# Mutating a minibinder against an anti-sigma factor antagonist

The target is an anti-sigma factor antagonist from Verrucomicrobiota, or possibly one domain of it.

Target sequence: MEDEMNKNAFGADPTPERDRSNVLPLKGEIDLHVSPSVTASLNSMIEKKPQRLVVDLSDVTYIDSAGLAALIGAMQKVEGYGGKFLLAGLQETVRSIFEISRLDQVFQIFPDADAALAG

Starting binder sequence: SAEEIFRLFMEEFEKYKDDPEYADRAEAILANGLYALRMLWGRSEDPEERAELMELIDRMYRRLQSFVRRREQ

Backbone model:
Amino acid sequence: MEDEMNKNAFGADPTPERDRSNVLPLKGEIDLHVSPSVTASLNSMIEKKPQRLVVDLSDVTYIDSAGLAALIGAMQKVEGYGGKFLLAGLQETVRSIFEISRLDQVFQIFPDADAALAG
Amino acid sequence: SAEEIFRLFMEEFEKYKDDPEYADRAEAILANGLYALRMLWGRSEDPEERAELMELIDRMYRRLQSFVRRREQ
């Protein structure tokens, strides 16, 4: 029984672990050298089969096709068990990469992690 | 465009295809590129674009199969 949602006026806890248990924040440049660790983190979360899995890209400054492949692989697994795989917080540079590759039409993208969790 | 996804994944694959340390990741690049192309194909309403996507899917699939066979030797 969870009553904290009913006490939102004064319980301004911006990042409790429960609110972010299904959010994976990434940082920096996501490339071939980093993609194994990203994949491992995603797989660890996927093992729990969350209904919503959010990747927060707000601190990501660059991603190449190896990083995109890791995200696509995770999306396939999440959709395979009926979950939702969501991206959040694309910086302008990263957004351009998604748009050039048309992957902005493949992923569900939100302005930030809070929007992705609510959506 | 569909050609941009194909080029993006194929170029990355070609950088690493001959490096044994990266062989698993190179294979994953092609497999996940195929998945993305298939998703775009499923979303497309333009018959000409769908035909182009199917051709690119076929080309990438054949490249993946060739790579897998080389790894098995």

Every structure and outcome here is a computational prediction, and no binding has been measured.

## A36W

Replacing A36 in the binder's second helix with tryptophan is expected to reduce affinity. A methyl group becomes a bulky double ring, which may be hard to accommodate. Neither the starting design nor this variant is placed reliably on the target, so contacts cannot confirm that. The starting design remains the current lead.

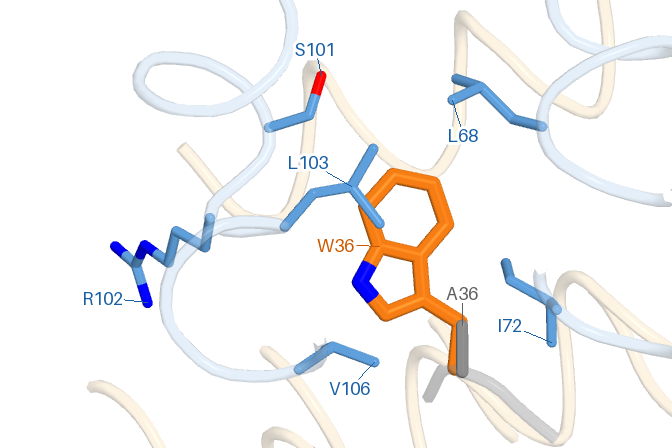
A36W, with the old side chain in gray, the new one in orange and target residues, including L68, I72 and V106, in blue. In every panel, a dashed line is a polar contact in that particular model; the text counts only contacts that most of the models share.

## R43E

Predicted affinity is lower with R43E, also in helix 2. The mutation shortens the side chain and turns its charge from positive to negative. With both poses uncertain, the loss cannot be traced to a particular interaction.

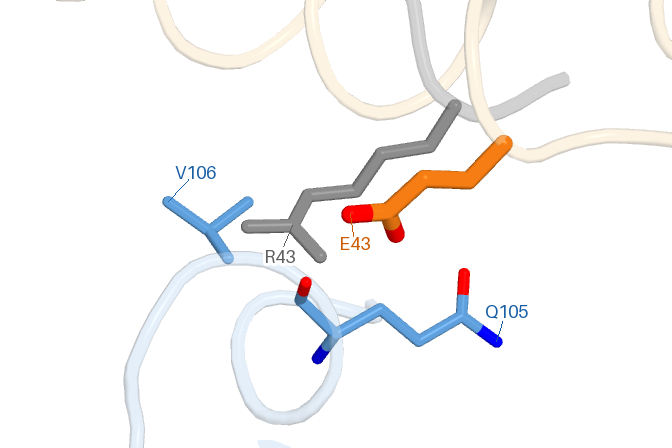
R43E with target residues Q105 and V106.

## E49Q

In helix 3, E49Q lowers predicted affinity. Glutamine has nearly the shape of glutamate but is neutral, which suggests that the negative charge is useful, although there is no dependable pose to show why.

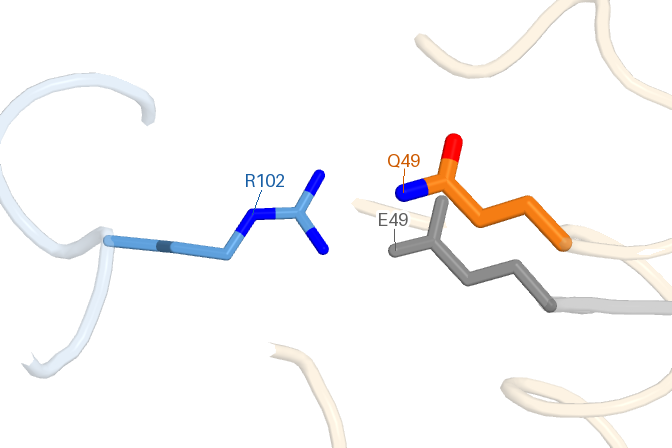
E49Q with target residue R102.

## S1W and A36F

Together, S1W at the binder's N terminus and A36F in helix 2 are expected to reduce affinity. Both turn a small residue into an aromatic one. The result fits limited room at position 36, but the pose is unresolved and either mutation could be responsible.

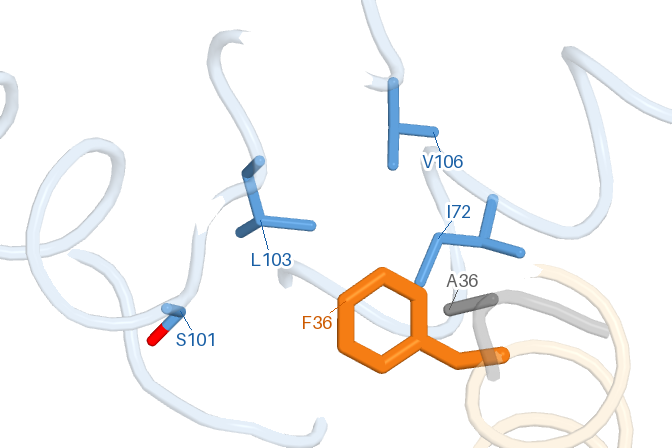
A36F with target residues I72, S101, L103 and V106.

## R43W

Tryptophan in place of binder R43 gives a lower predicted affinity. An acid and an aromatic ring have now both fared worse here, so arginine's charge or flexible reach may matter. No trustworthy contacts distinguish these possibilities.

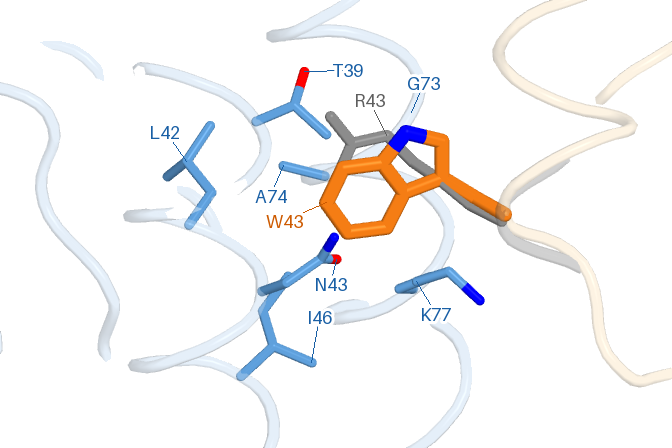
R43W, with the old binder overlaid on the new pose, and target residues including L42, I46 and K77.

## E12W and Y16M

Combining E12W and Y16M in helix 1 leaves predicted affinity about the same. One position trades a charge for a ring, while the other trades a ring for a flexible nonpolar chain. Placement stays uncertain, and the effects could be small or could cancel. Neither mutation is kept.

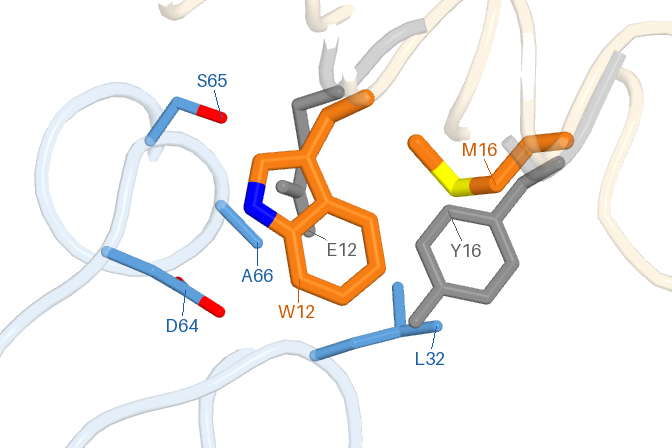
E12W and Y16M with target residues L32, D64, S65 and A66.

## L40F

The helix 2 mutation L40F is expected to reduce affinity. Both residues are hydrophobic, so the larger, flatter shape of phenylalanine is a plausible cause, though the modelled complex is too uncertain to show it.

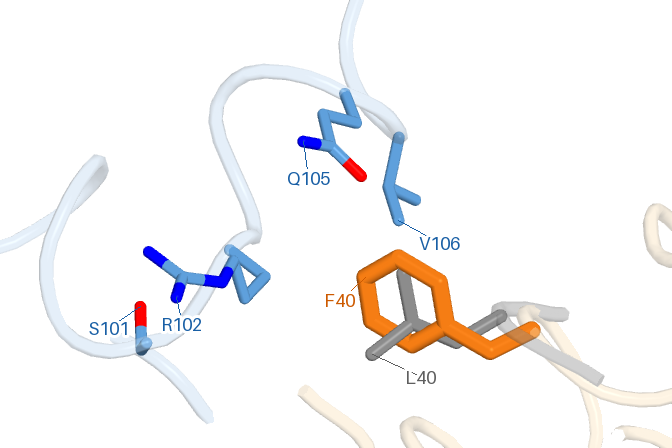
L40F with target residues S101, R102, Q105 and V106.

## I5R

Predicted affinity falls when I5 in helix 1 becomes arginine. A compact hydrophobic side chain gives way to a long, charged one that is costly to bury. The position may prefer nonpolar residues, but neither design offers reliable contacts.

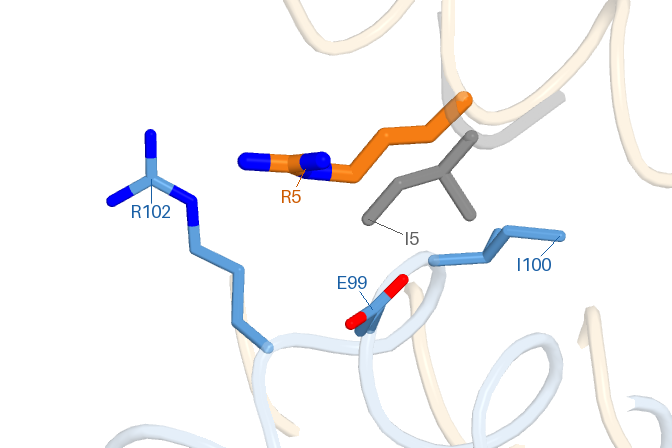
I5R, with the old binder overlaid on the new pose, and target residues E99, I100 and R102.

## Y22L

Y22L, in the loop between the binder's first two helices, makes little difference to predicted affinity. The ring and hydroxyl seem dispensable in a design that has no settled pose. The mutation is not carried forward.

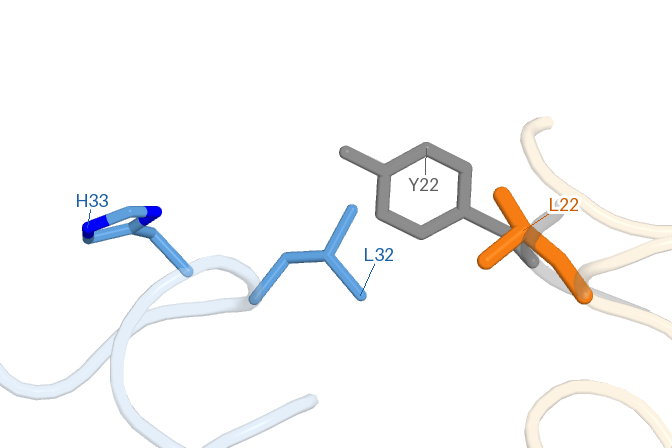
Y22L with target residues L32 and H33.

## Y22D and N32D

The variant with Y22D in the loop and N32D in helix 2 has a lower predicted affinity. Each mutation adds a negative charge, and each removes a hydrogen-bond donor. Their effects cannot be separated, and contacts give no explanation.

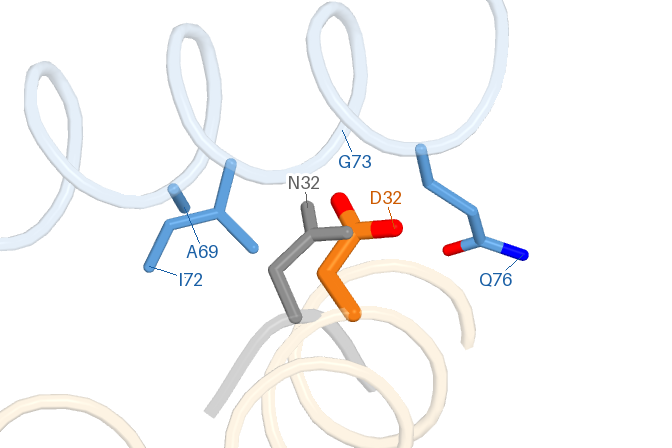
N32D with target residues A69, I72, G73 and Q76.

## L8R

L8R in helix 1 is expected to reduce affinity. Binder positions 5 and 8 lie about one turn apart, and arginine is unfavorable at both. This hints at a helix face that needs to stay hydrophobic, even though its placement is unclear.

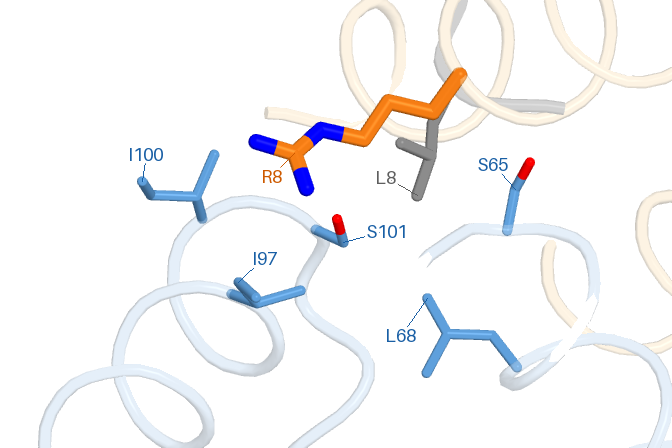
L8R with target residues including S65, L68 and I100.

## A36E

Glutamate in place of binder A36 lowers predicted affinity, again without a well-defined pose. All the replacements tried here are larger than alanine, so size is the simplest shared explanation. The starting design is still the current lead.

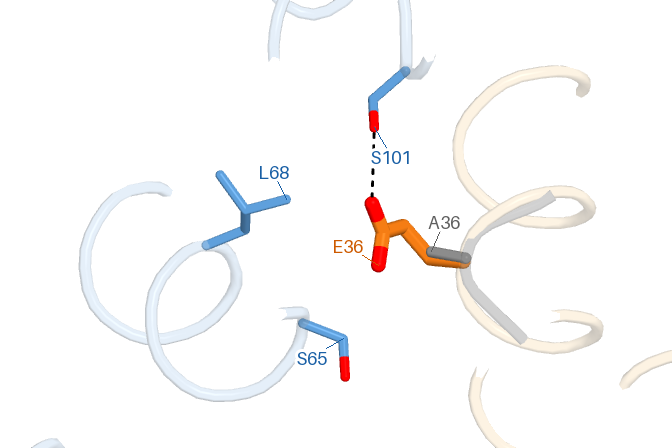
A36E, with the old binder overlaid on the new pose, and target residues S65, L68 and S101.

## R25Y

R25Y in helix 2 is expected to enhance affinity. Whereas no contacts could be assigned to the arginine, the binder now takes a defined position, with Y25 resting against target L32 and A66. An aromatic ring probably suits these nonpolar side chains better than a charged group does, and may help anchor the helix. This variant becomes the current lead.

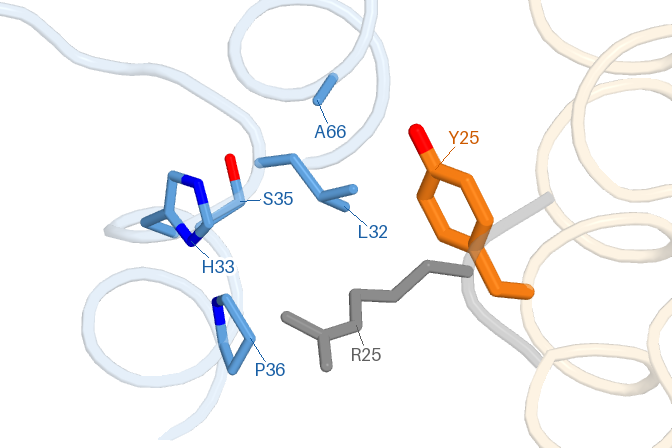
R25Y with target residues including L32, H33 and A66.

## E12Y

Adding E12Y to the current lead makes predicted affinity much lower. In helix 1, E12 lies against target S65 and forms a hydrogen bond with it. With tyrosine there, the whole binder loses its reliable placement.

The ring may crowd this close, polar contact. The earlier E12W showed no such penalty, but it came with Y16M, in a design that had no defined pose to lose. E12 is retained.

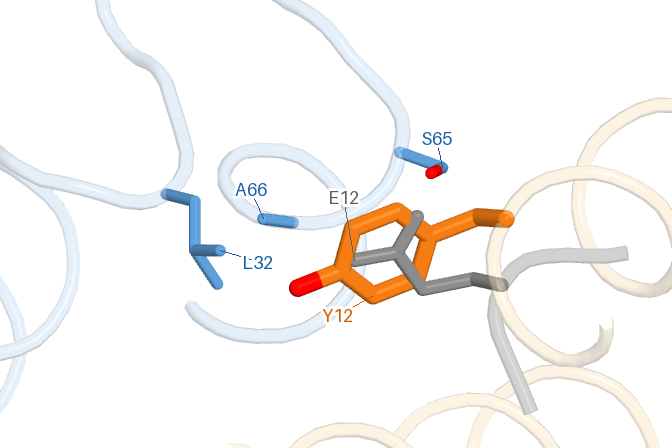
E12Y with target residues L32, S65 and A66.

## I5L

Predicted affinity is much higher with I5L in helix 1. Isoleucine contacts target S101 and R102, whereas leucine keeps S101 and meets L103 in place of R102.

The two side chains are isomers, but leucine branches farther from the backbone, which may let it fit against the hydrophobic L103. It also tends to favor helices. Taken with I5R, this suggests that the site rewards both nonpolar character and a particular shape. The current lead now carries R25Y and I5L.

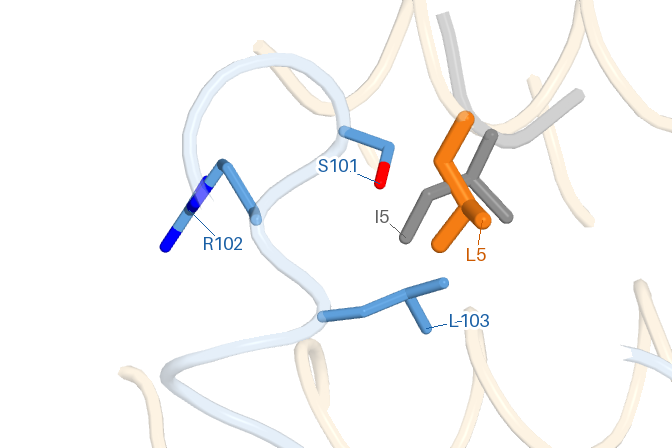
I5L with target residues S101, R102 and L103.

## I29L and M39I

The helix 2 pair I29L and M39I is expected to enhance affinity. Binder position 29 only grazes target S65 and A69, both before and after. At position 39, methionine contacts target V106, while isoleucine also reaches M75. Elsewhere, binder A36 gains contact with V106, binder R43 loses it, and binder E12 gives up its hydrogen bond to target S65.

Better hydrophobic packing around M75 and V106 may outweigh those losses, but neither mutation is tested alone, so the credit belongs to the pair. Both are kept.

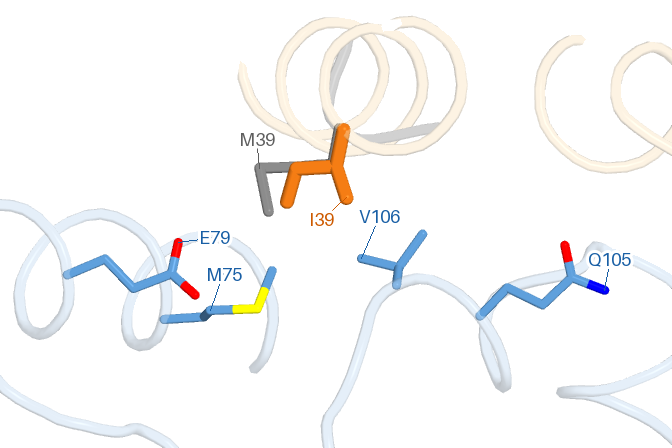
M39I with target residues M75, E79, Q105 and V106.

## The final design

The best design overall carries I5L, R25Y, I29L and M39I. Its predicted affinity is much higher than that of the starting design, and its interface is modelled with confidence.

Final binder sequence: SAEELFRLFMEEFEKYKDDPEYADYAEALLANGLYALRILWGRSEDPEERAELMELIDRMYRRLQSFVRRREQ

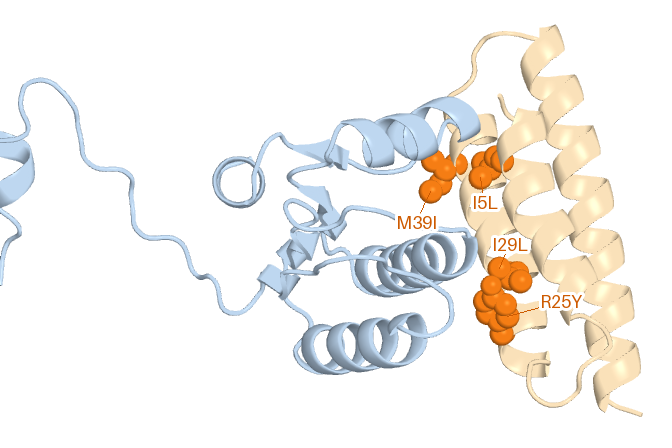
The final complex, with the target in pale blue, the binder in pale orange and the side chains that differ from the start as orange spheres.

## What this target wants from a binder

The predictions favor two helices presenting a largely hydrophobic face. On helix 1, binder L5 meets target S101 and L103, binder L8 lies against target S65, and binder F9 covers target L68, A69 and I72. On helix 2, binder A36, I39 and L40 gather around target V106, with a small residue apparently preferred at 36 and branched aliphatic ones fitting at 39 and 40.

Aromatic residues extend that surface. Tyrosine at binder position 25 contacts target A66 and joins binder Y16 and Y22 around target L32. Binder Y35 lies along target I72, M75 and Q76 and forms a hydrogen bond with E79. F9 and Y35 are never mutated, so their importance is inferred from the structure alone.

Polar residues complete the interface. Binder S1, N32 and R43 form hydrogen bonds to the target backbone at I100, A69 and Q105, respectively, with S1 using its own backbone. Binder E49 makes a salt bridge with target R102. These contacts may explain why arginine is favored at 43 and an acid at 49.

The predictions argue against arginine at binder positions 5 and 8, tyrosine at 12, larger residues at 36 and phenylalanine at 40. Except for E12Y, these warnings come from designs with uncertain poses and deserve more caution. The largest predicted gain comes from exchanging isoleucine for leucine, so at a hydrophobic contact, even the position of a branch is worth testing.